The binder covers a patch of a glutaredoxin family protein from Pseudomonadota, made up of several β-strands with their neighboring loops and helices. Aromatic and aliphatic side chains lie there among charged ones.

The target sequence is: MSLTSSPTPSGSDALQFLIYSRSYCHLCEDLRGALLAALGETAARVEMVDVDADAALVAQYDELVPVLMGCDREGRWVQLCHYHLDEAALRKFLASR

The starting binder, a nanobody of 120 residues, is: QVQLQESGGGLVQPGGSLRLSCTASESDSVILSMGWYRQISGKERELVARINFRIRREDYSDSVKGRFTITRDNTKNTVYLQMNSLKRGDTAVYYCNADTWERGENQDIWGQGTQVTVSS

Predicted structure:
Amino acid sequence: MSLTSSPTPSGSDALQFLIYSRSYCHLCEDLRGALLAALGETAARVEMVDVDADAALVAQYDELVPVLMGCDREGRWVQLCHYHLDEAALRKFLASR
Amino acid sequence: QVQLQESGGGLVQPGGSLRLSCTASESDSVILSMGWYRQISGKERELVARINFRIRREDYSDSVKGRFTITRDNTKNTVYLQMNSLKRGDTAVYYCNADTWERGENQDIWGQGTQVTVSS
Repeated sequence: MSLTSSPTPSGSDALQFLIYSRSYCHLCEDLRGALLAALGETAARVEMVDVDADAALVAQYDELVPVLMGCDREGRWVQLCHYHLDEAALRKFLASR
Repeated sequence: QVQLQESGGGLVQPGGSLRLSCTASESDSVILSMGWYRQISGKERELVARINFRIRREDYSDSVKGRFTITRDNTKNTVYLQMNSLKRGDTAVYYCNADTWERGENQDIWGQGTQVTVSS
């Protein structure tokens, strides 16, 4: 960018997801795989956030990961499901974009 | 639980500038994004600007684009809203908002609001 302006929502058409996860986590890998399969060729960015690398998260999430989060049109994060992909929740989120 | 402290509101003439700040308290929560919403008298609260803490993304409403800038202090849980070229239609209560993740739950935290009045 030659300008110092911030990106705008009108210019973004890529889906953005976070998965709260941890290392050596088969459920986390399975959730990521299921998400990618459900999205197919839809352009999306999926970030895996290692909860063990963040001291604020370690004490509070015991057995809660993985958690899937989607970023809505206003830039807010919406929790969609945890452990296993909830395809109905994902479809509802995608429809509301 | 996170608490938000807003400051910087006040009275300003049309064409003037104000800078709002919002600081999130220390907590066990992970802050995912922060932003500003406003409530113009008689209307529903609306997005003004939002900055994401996890990805490189900032969002602005069309009514403020080019005049307002949201920034983050990378060393603090503080966001700023620089408001330039203010118009009478920008008069509103401005609310800071944060979305956080704590104890496996996504939470939506609001500040108390600060009045911005644009009047000659």

Residues are numbered sequentially, not by an antibody scheme. All structures are computed, and every outcome reflects how a structure prediction model scores the variant's interface. Each step mutates the reference, the best design so far. Mutated residues always belong to the binder, and the residues they touch to the target.

## Step 1: Across all three CDRs

What follows from changing leucine 32 to histidine, isoleucine 55 to valine, arginine 57 to phenylalanine and asparagine 106 to valine? Leu32 rests on the target's Trp77, Ile55 on Gln16 and Trp77, and Asn106 on Met69. Arg57 packs against Cys71 and hydrogen-bonds to Gln16 and the backbone of Asp72 and Arg73.

The variant is far inferior by the score and has no reliable pose. Phenylalanine cannot make arginine's hydrogen bonds, a possible cause, though no mutation is isolated.

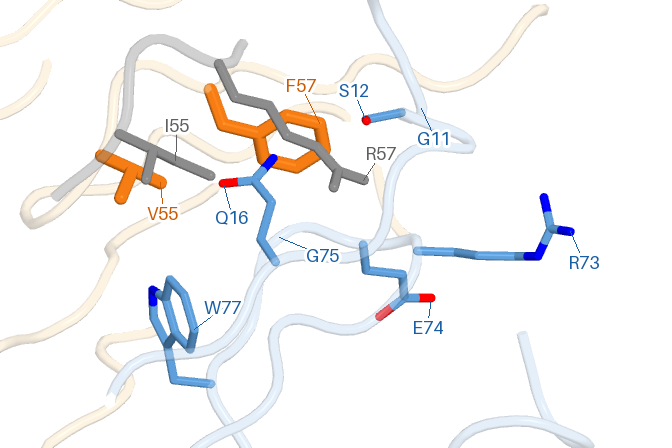
Arginine 57 to phenylalanine and isoleucine 55 to valine near the target's Gln16, Arg73 and Trp77, with old side chains gray, new ones orange and target residues blue. In every panel, a dashed line is a polar contact in that particular model; the discussion ignores those that don't recur across predictions.

## Step 2: Position 55

How does isoleucine 55 to arginine fare, replacing the side chain that lies against Gln16 and Trp77?

By the score it is far inferior, and the model cannot place it confidently. A long, charged side chain probably fits poorly beside the indole ring.

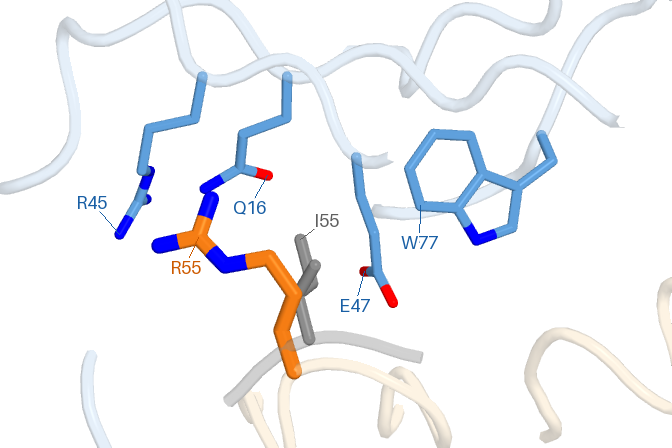
Isoleucine 55 to arginine, overlaid on the earlier pose, with the target's Gln16, Glu47 and Trp77.

## Step 3: Position 57

What about arginine 57 to glycine? The arginine hydrogen-bonds to Gln16 and the loop backbone, but also sits near a like charge, the target's Arg97.

This mutation is inferior, and its pose uncertain. The hydrogen bonds and packing apparently outweigh any repulsion.

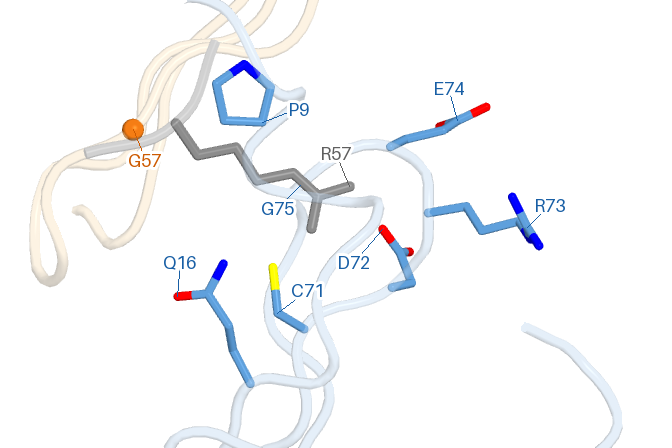
Arginine 57 to glycine, with the target's Gln16, Cys71, Asp72 and Arg73.

## Step 4: Two light contacts

What happens with aspartate 28 to leucine and glycine 104 to alanine? Asp28 only grazes Gln60, and Gly104 brushes Leu64 and Gln79.

The pair scores as far inferior, with no dependable pose. Such faint contacts do not explain it, though the loops may need glycine's flexibility or a polar residue at 28.

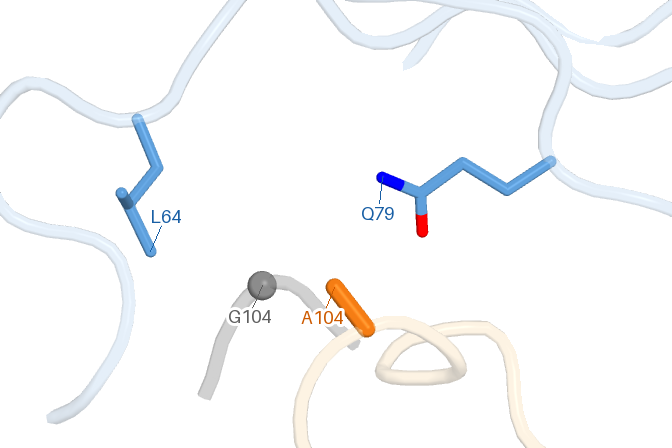
Glycine 104 to alanine, overlaid on the earlier pose, with the target's Leu64 and Gln79.

## Step 5: Polar side chains

What is the effect of aspartate 28 to glutamate, arginine 57 to lysine, asparagine 97 to glutamine and aspartate 108 to glycine? Asp28 skims Gln60, and Arg57 bonds to Gln16 and the loop. Asn97 hydrogen-bonds to the target's Arg76, and Asp108 forms a salt bridge with it.

The result is far inferior, and no convincing pose emerges. Glycine cannot form the salt bridge and lysine offers fewer hydrogen bonds than arginine, so either could contribute.

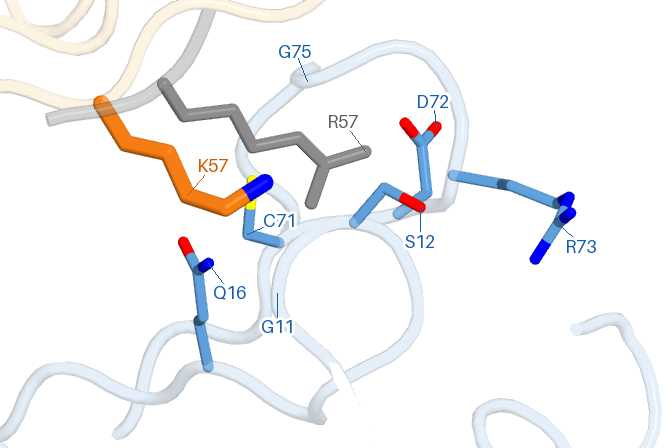
Arginine 57 to lysine, with the target's Gln16, Cys71, Asp72 and Arg73.

## Step 6: Position 32

What does leucine 32 to histidine do alone, in place of a side chain that packs on Trp77?

It is superior by the score and becomes the reference. His32 keeps Trp77, adds packing on Tyr20 and Met69, and hydrogen-bonds to Tyr20. The binder's Val30 also gains contact with Ala56 and Tyr61. A polar ring seems well suited to these aromatic neighbors, and the loss in step 1 evidently involved the other mutations.

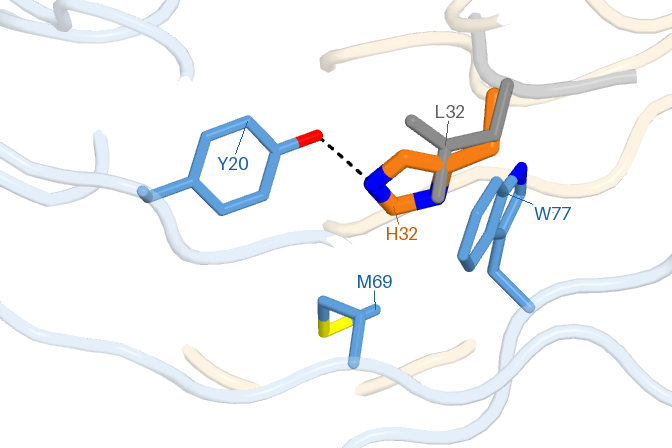
Leucine 32 to histidine, with the target's Tyr20, Met69 and Trp77.

## Step 7: Two acidic residues

How do aspartate 28 to threonine and glutamate 58 to threonine compare with the reference? Asp28 now bonds to Gln60 through its backbone, while Glu58 has no lasting contact.

The pair is superior, and both mutations carry forward. Thr28 keeps the backbone bond, Thr58 remains out of steady contact, and the binder's Arg57 loses a backbone bond to Ser12. The contacts leave this gain unexplained.

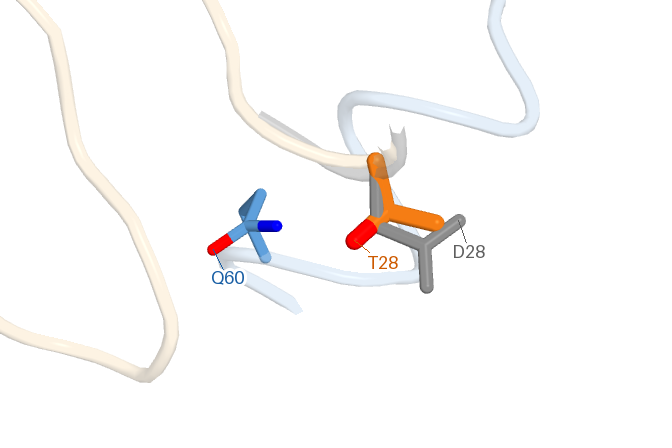
Aspartate 28 to threonine, with the target's Gln60.

## Step 8: CDR2 and position 106

What comes of asparagine 52 to isoleucine, isoleucine 55 to threonine, aspartate 59 to isoleucine and asparagine 106 to threonine? Asn52 packs on and hydrogen-bonds to Trp77, and Ile55 meets Gln16 and Trp77. Asp59 grazes Ser12 and the Glu74 loop, and Asn106 now has no steady partner.

The score rates this set inferior. Ile52 packs on Gly75 and Trp77 without the hydrogen bond, while the other three make only glancing contacts. Lost nonpolar packing at 55 is one plausible cause.

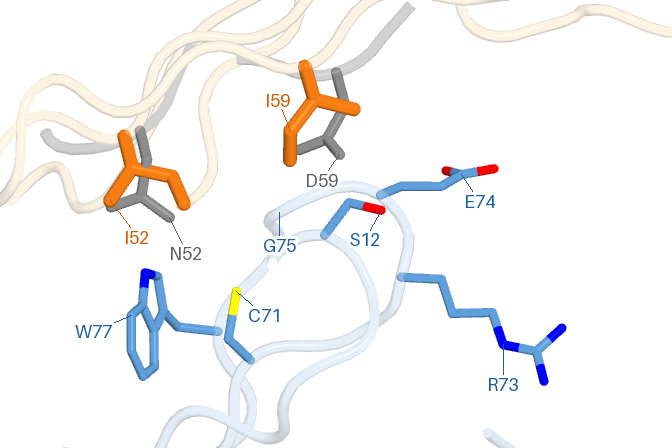
Asparagine 52 to isoleucine and aspartate 59 to isoleucine, with the target's Glu74, Gly75 and Trp77.

## Step 9: CDR2 and CDR3

And asparagine 52 to alanine, isoleucine 55 to valine, tryptophan 101 to glutamine and asparagine 106 to leucine? Asn52 bonds to Trp77, Ile55 touches Gln16 and Trp77, Trp101 now lies on Met69 and Gln79, and Asn106 lacks a stable contact.

This combination is far superior by the score and takes over as the reference. Ala52 still touches Trp77, and Val55 packs on Leu18, Glu47 and Trp77. Gln101 packs on and hydrogen-bonds to Tyr61, and Leu106 reaches Val78. Smaller side chains may let the binder settle more snugly, but the credit belongs to the group.

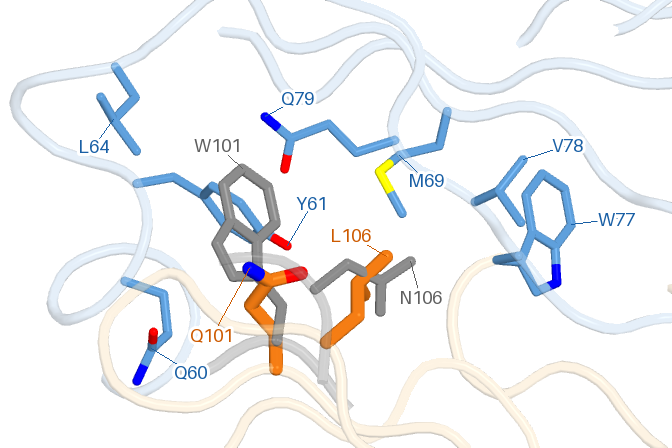
Tryptophan 101 to glutamine and asparagine 106 to leucine, with the target's Tyr61, Met69, Val78 and Gln79.

## Step 10: Position 50

Where does arginine 50 to glutamine lead? Arg50 packs on Gly75 and Arg76, close to the latter's positive charge.

The variant ranks as inferior. Gln50 touches only Gly75, while the binder's Ser33 loses its bond to Gly75 and its Tyr37 loses Glu74. Arginine seems to support this network despite the like charge.

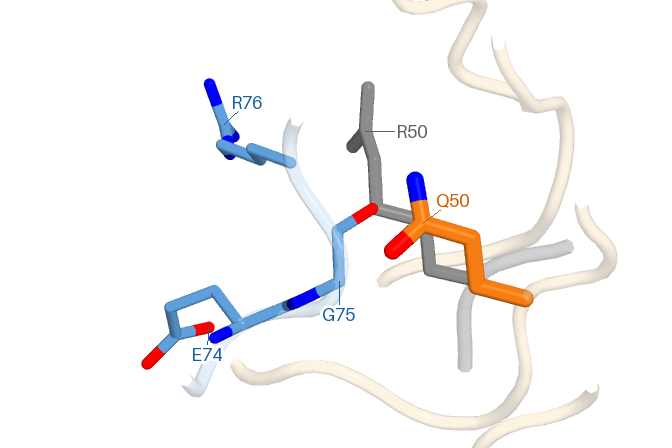
Arginine 50 to glutamine, with the target's Glu74, Gly75 and Arg76.

## Step 11: The end of CDR3

What of leucine 106 to valine and aspartate 108 to glutamate, where Leu106 packs on Val78 and Asp108 pairs with Arg76?

The score is essentially unchanged, so the reference stays. Val106 only brushes the target, while Glu108 keeps the salt bridge and adds packing on Arg76. The changes may offset each other, or both may matter little.

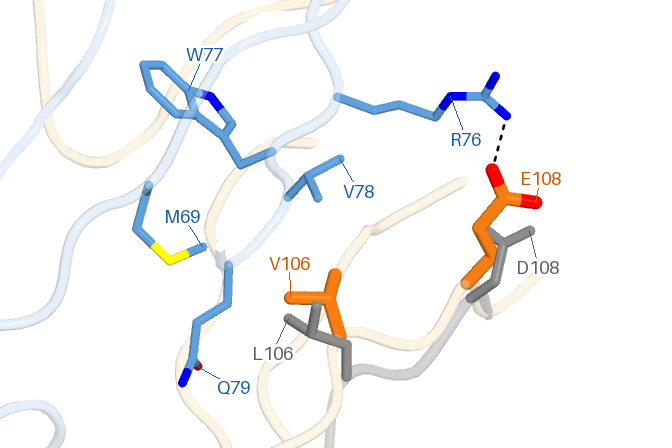
Leucine 106 to valine and aspartate 108 to glutamate, with the target's Arg76, Trp77 and Val78.

## Step 12: Positions 33 and 101

How does the design respond to serine 33 to methionine and glutamine 101 to tyrosine? Ser33 hydrogen-bonds to the backbone of Gly75, and Gln101 to Tyr61.

It is far inferior by the score. Both bonds vanish as Met33 packs on Trp77 and Tyr101 shifts to Met69, Val78 and Gln79, with a backbone bond to Gln60. The binder's His32 loses its Tyr20 and Met69 packing and a bond to Tyr61, suggesting that the added bulk displaces it.

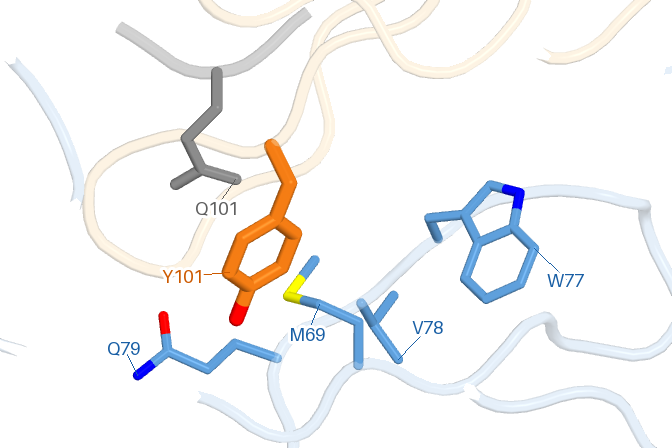
Glutamine 101 to tyrosine, with the old binder overlaid on the new pose, beside the target's Met69, Val78 and Gln79.

## Step 13: Positions 50 and 59

What results from arginine 50 to serine and aspartate 59 to phenylalanine? Arg50 lies against Gly75 and Arg76, and Asp59 against Glu74.

An inferior design results. Ser50 hardly reaches the loop, Phe59 packs on Ser12 instead, and the binder's Tyr37 loses its Glu74 packing. A looser hold on this loop is the likely reason.

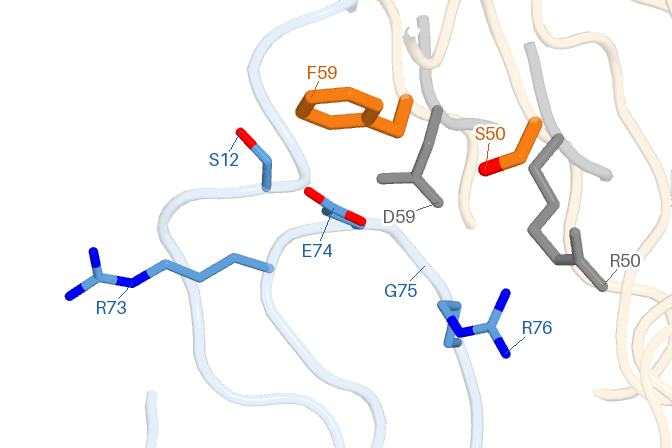
Aspartate 59 to phenylalanine and arginine 50 to serine, with the target's Ser12, Glu74, Gly75 and Arg76.

## Step 14: One more carbon

How does valine 55 to leucine alter a site that touches Leu18, Glu47 and Trp77?

Leucine is inferior by the score. It keeps those contacts and adds Gln16, but the binder's Tyr37 stops packing on Arg76. The larger side chain may nudge the binder out of position.

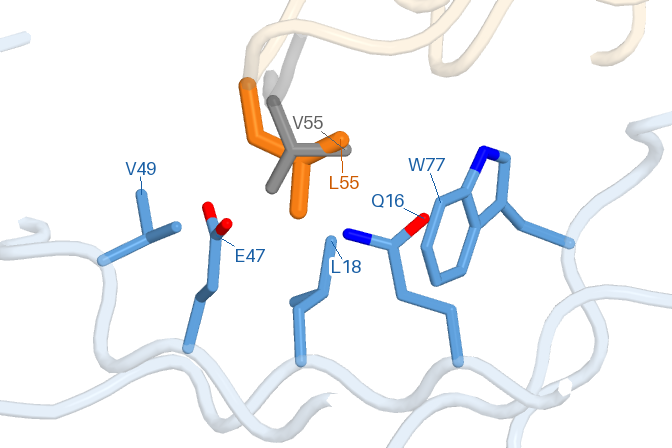
Valine 55 to leucine, with the target's Gln16, Leu18, Glu47 and Trp77.

## Step 15: A ring at 50

What happens with arginine 50 to histidine, at the contact with Gly75 and Arg76?

The variant is far inferior, and its placement unreliable. Like glutamine and serine, histidine probably lacks the reach to replace arginine.

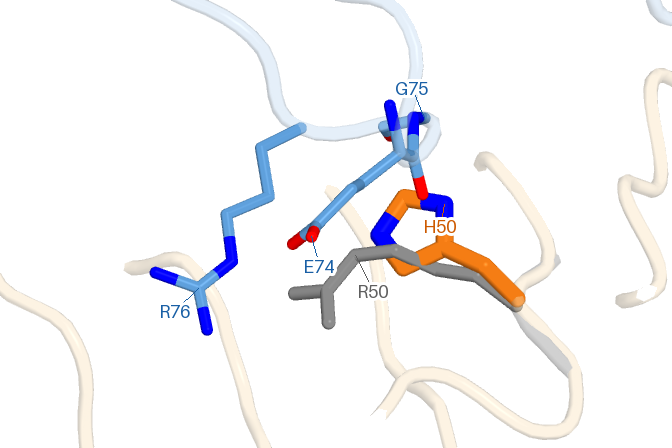
Arginine 50 to histidine, overlaid on the earlier pose, with the target's Glu74, Gly75 and Arg76.

## Step 16: Mutations in each CDR

What about serine 29 to arginine, valine 55 to phenylalanine, leucine 106 to isoleucine and aspartate 108 to threonine? Ser29 grazes Ala56, Val55 meets Leu18, Glu47 and Trp77, Leu106 touches Val78, and Asp108 pairs with Arg76.

The score puts this set far below the reference, and the model finds no trustworthy pose. Crowding at 55 and removal of the salt bridge are both suspects.

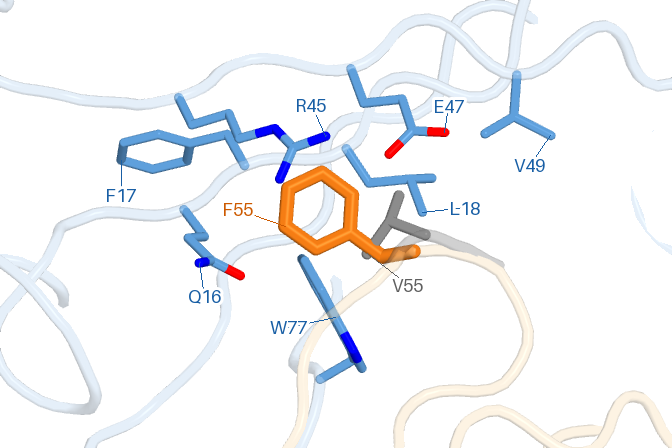
Valine 55 to phenylalanine, with the target's Leu18, Glu47 and Trp77.

## Step 17: Like-for-like charges

How do arginine 54 to lysine and aspartate 59 to glutamate fare? Arg54 packs on the target's Tyr20 and Leu57 and forms a salt bridge with its Asp54. The binder's Asp59 touches Glu74.

They score about level with the reference, which is retained. Lys54 keeps Tyr20 and the salt bridge but loses Leu57, while Glu59 adds Ser12 and Gly75. Preserving the charges seems to preserve the fit.

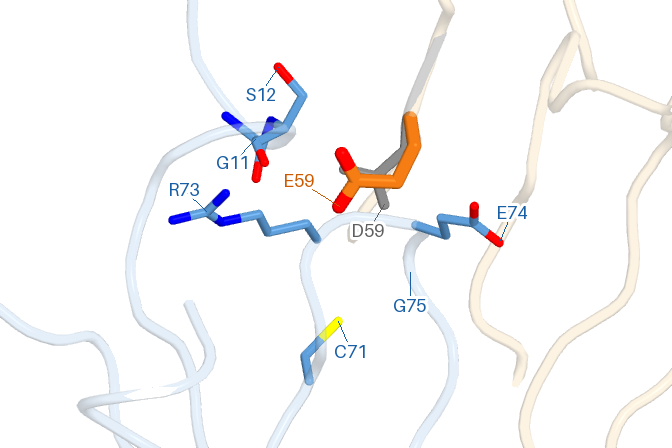
Aspartate 59 to glutamate, with the target's Ser12, Glu74 and Gly75.

## What the predictions favor

The best design is that of step 9, which also carries the mutations of steps 6 and 7. It is far superior to the start by the score, with a confidently predicted interface.

Its sequence is: QVQLQESGGGLVQPGGSLRLSCTASESTSVIHSMGWYRQISGKERELVARIAFRVRRTDYSDSVKGRFTITRDNTKNTVYLQMNSLKRGDTAVYYCNADTQERGELQDIWGQGTQVTVSS

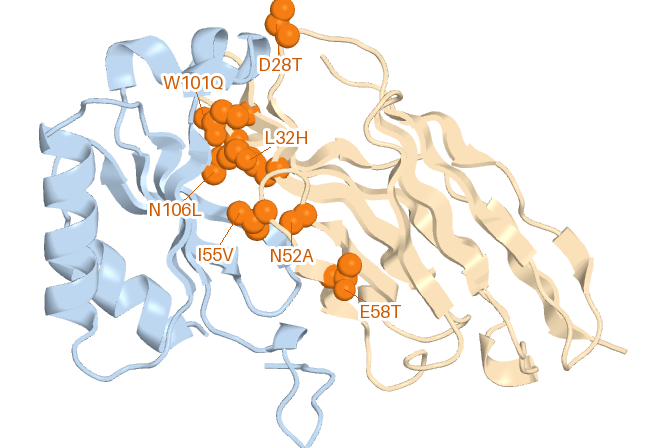
The final complex, with the target pale blue, the binder pale orange and the side chains that differ from the start as orange spheres.

Around the target's Trp77, the predictions favor histidine at binder position 32, which also reaches Tyr20 and Met69, and small nonpolar residues at 52 and 55. The binder's Gln101 meets Tyr61 and its Leu106 meets Val78, though these arrived with Ala52 and Val55 and were never tested alone.

The target's loop around Gly75 appears to want arginine at 50, supported by the binder's Ser33 and Tyr37, and arginine at 57 for hydrogen bonds to Gln16 and nearby backbone. An acid at 108 pairs with the target's Arg76, and a base at 54 with its Asp54.

The predictions argue against shortening either arginine at 50 or 57 merely to relieve a like charge, placing long or charged side chains at 55, adding bulk at 33 and 101 together, and probably removing the acid at 108.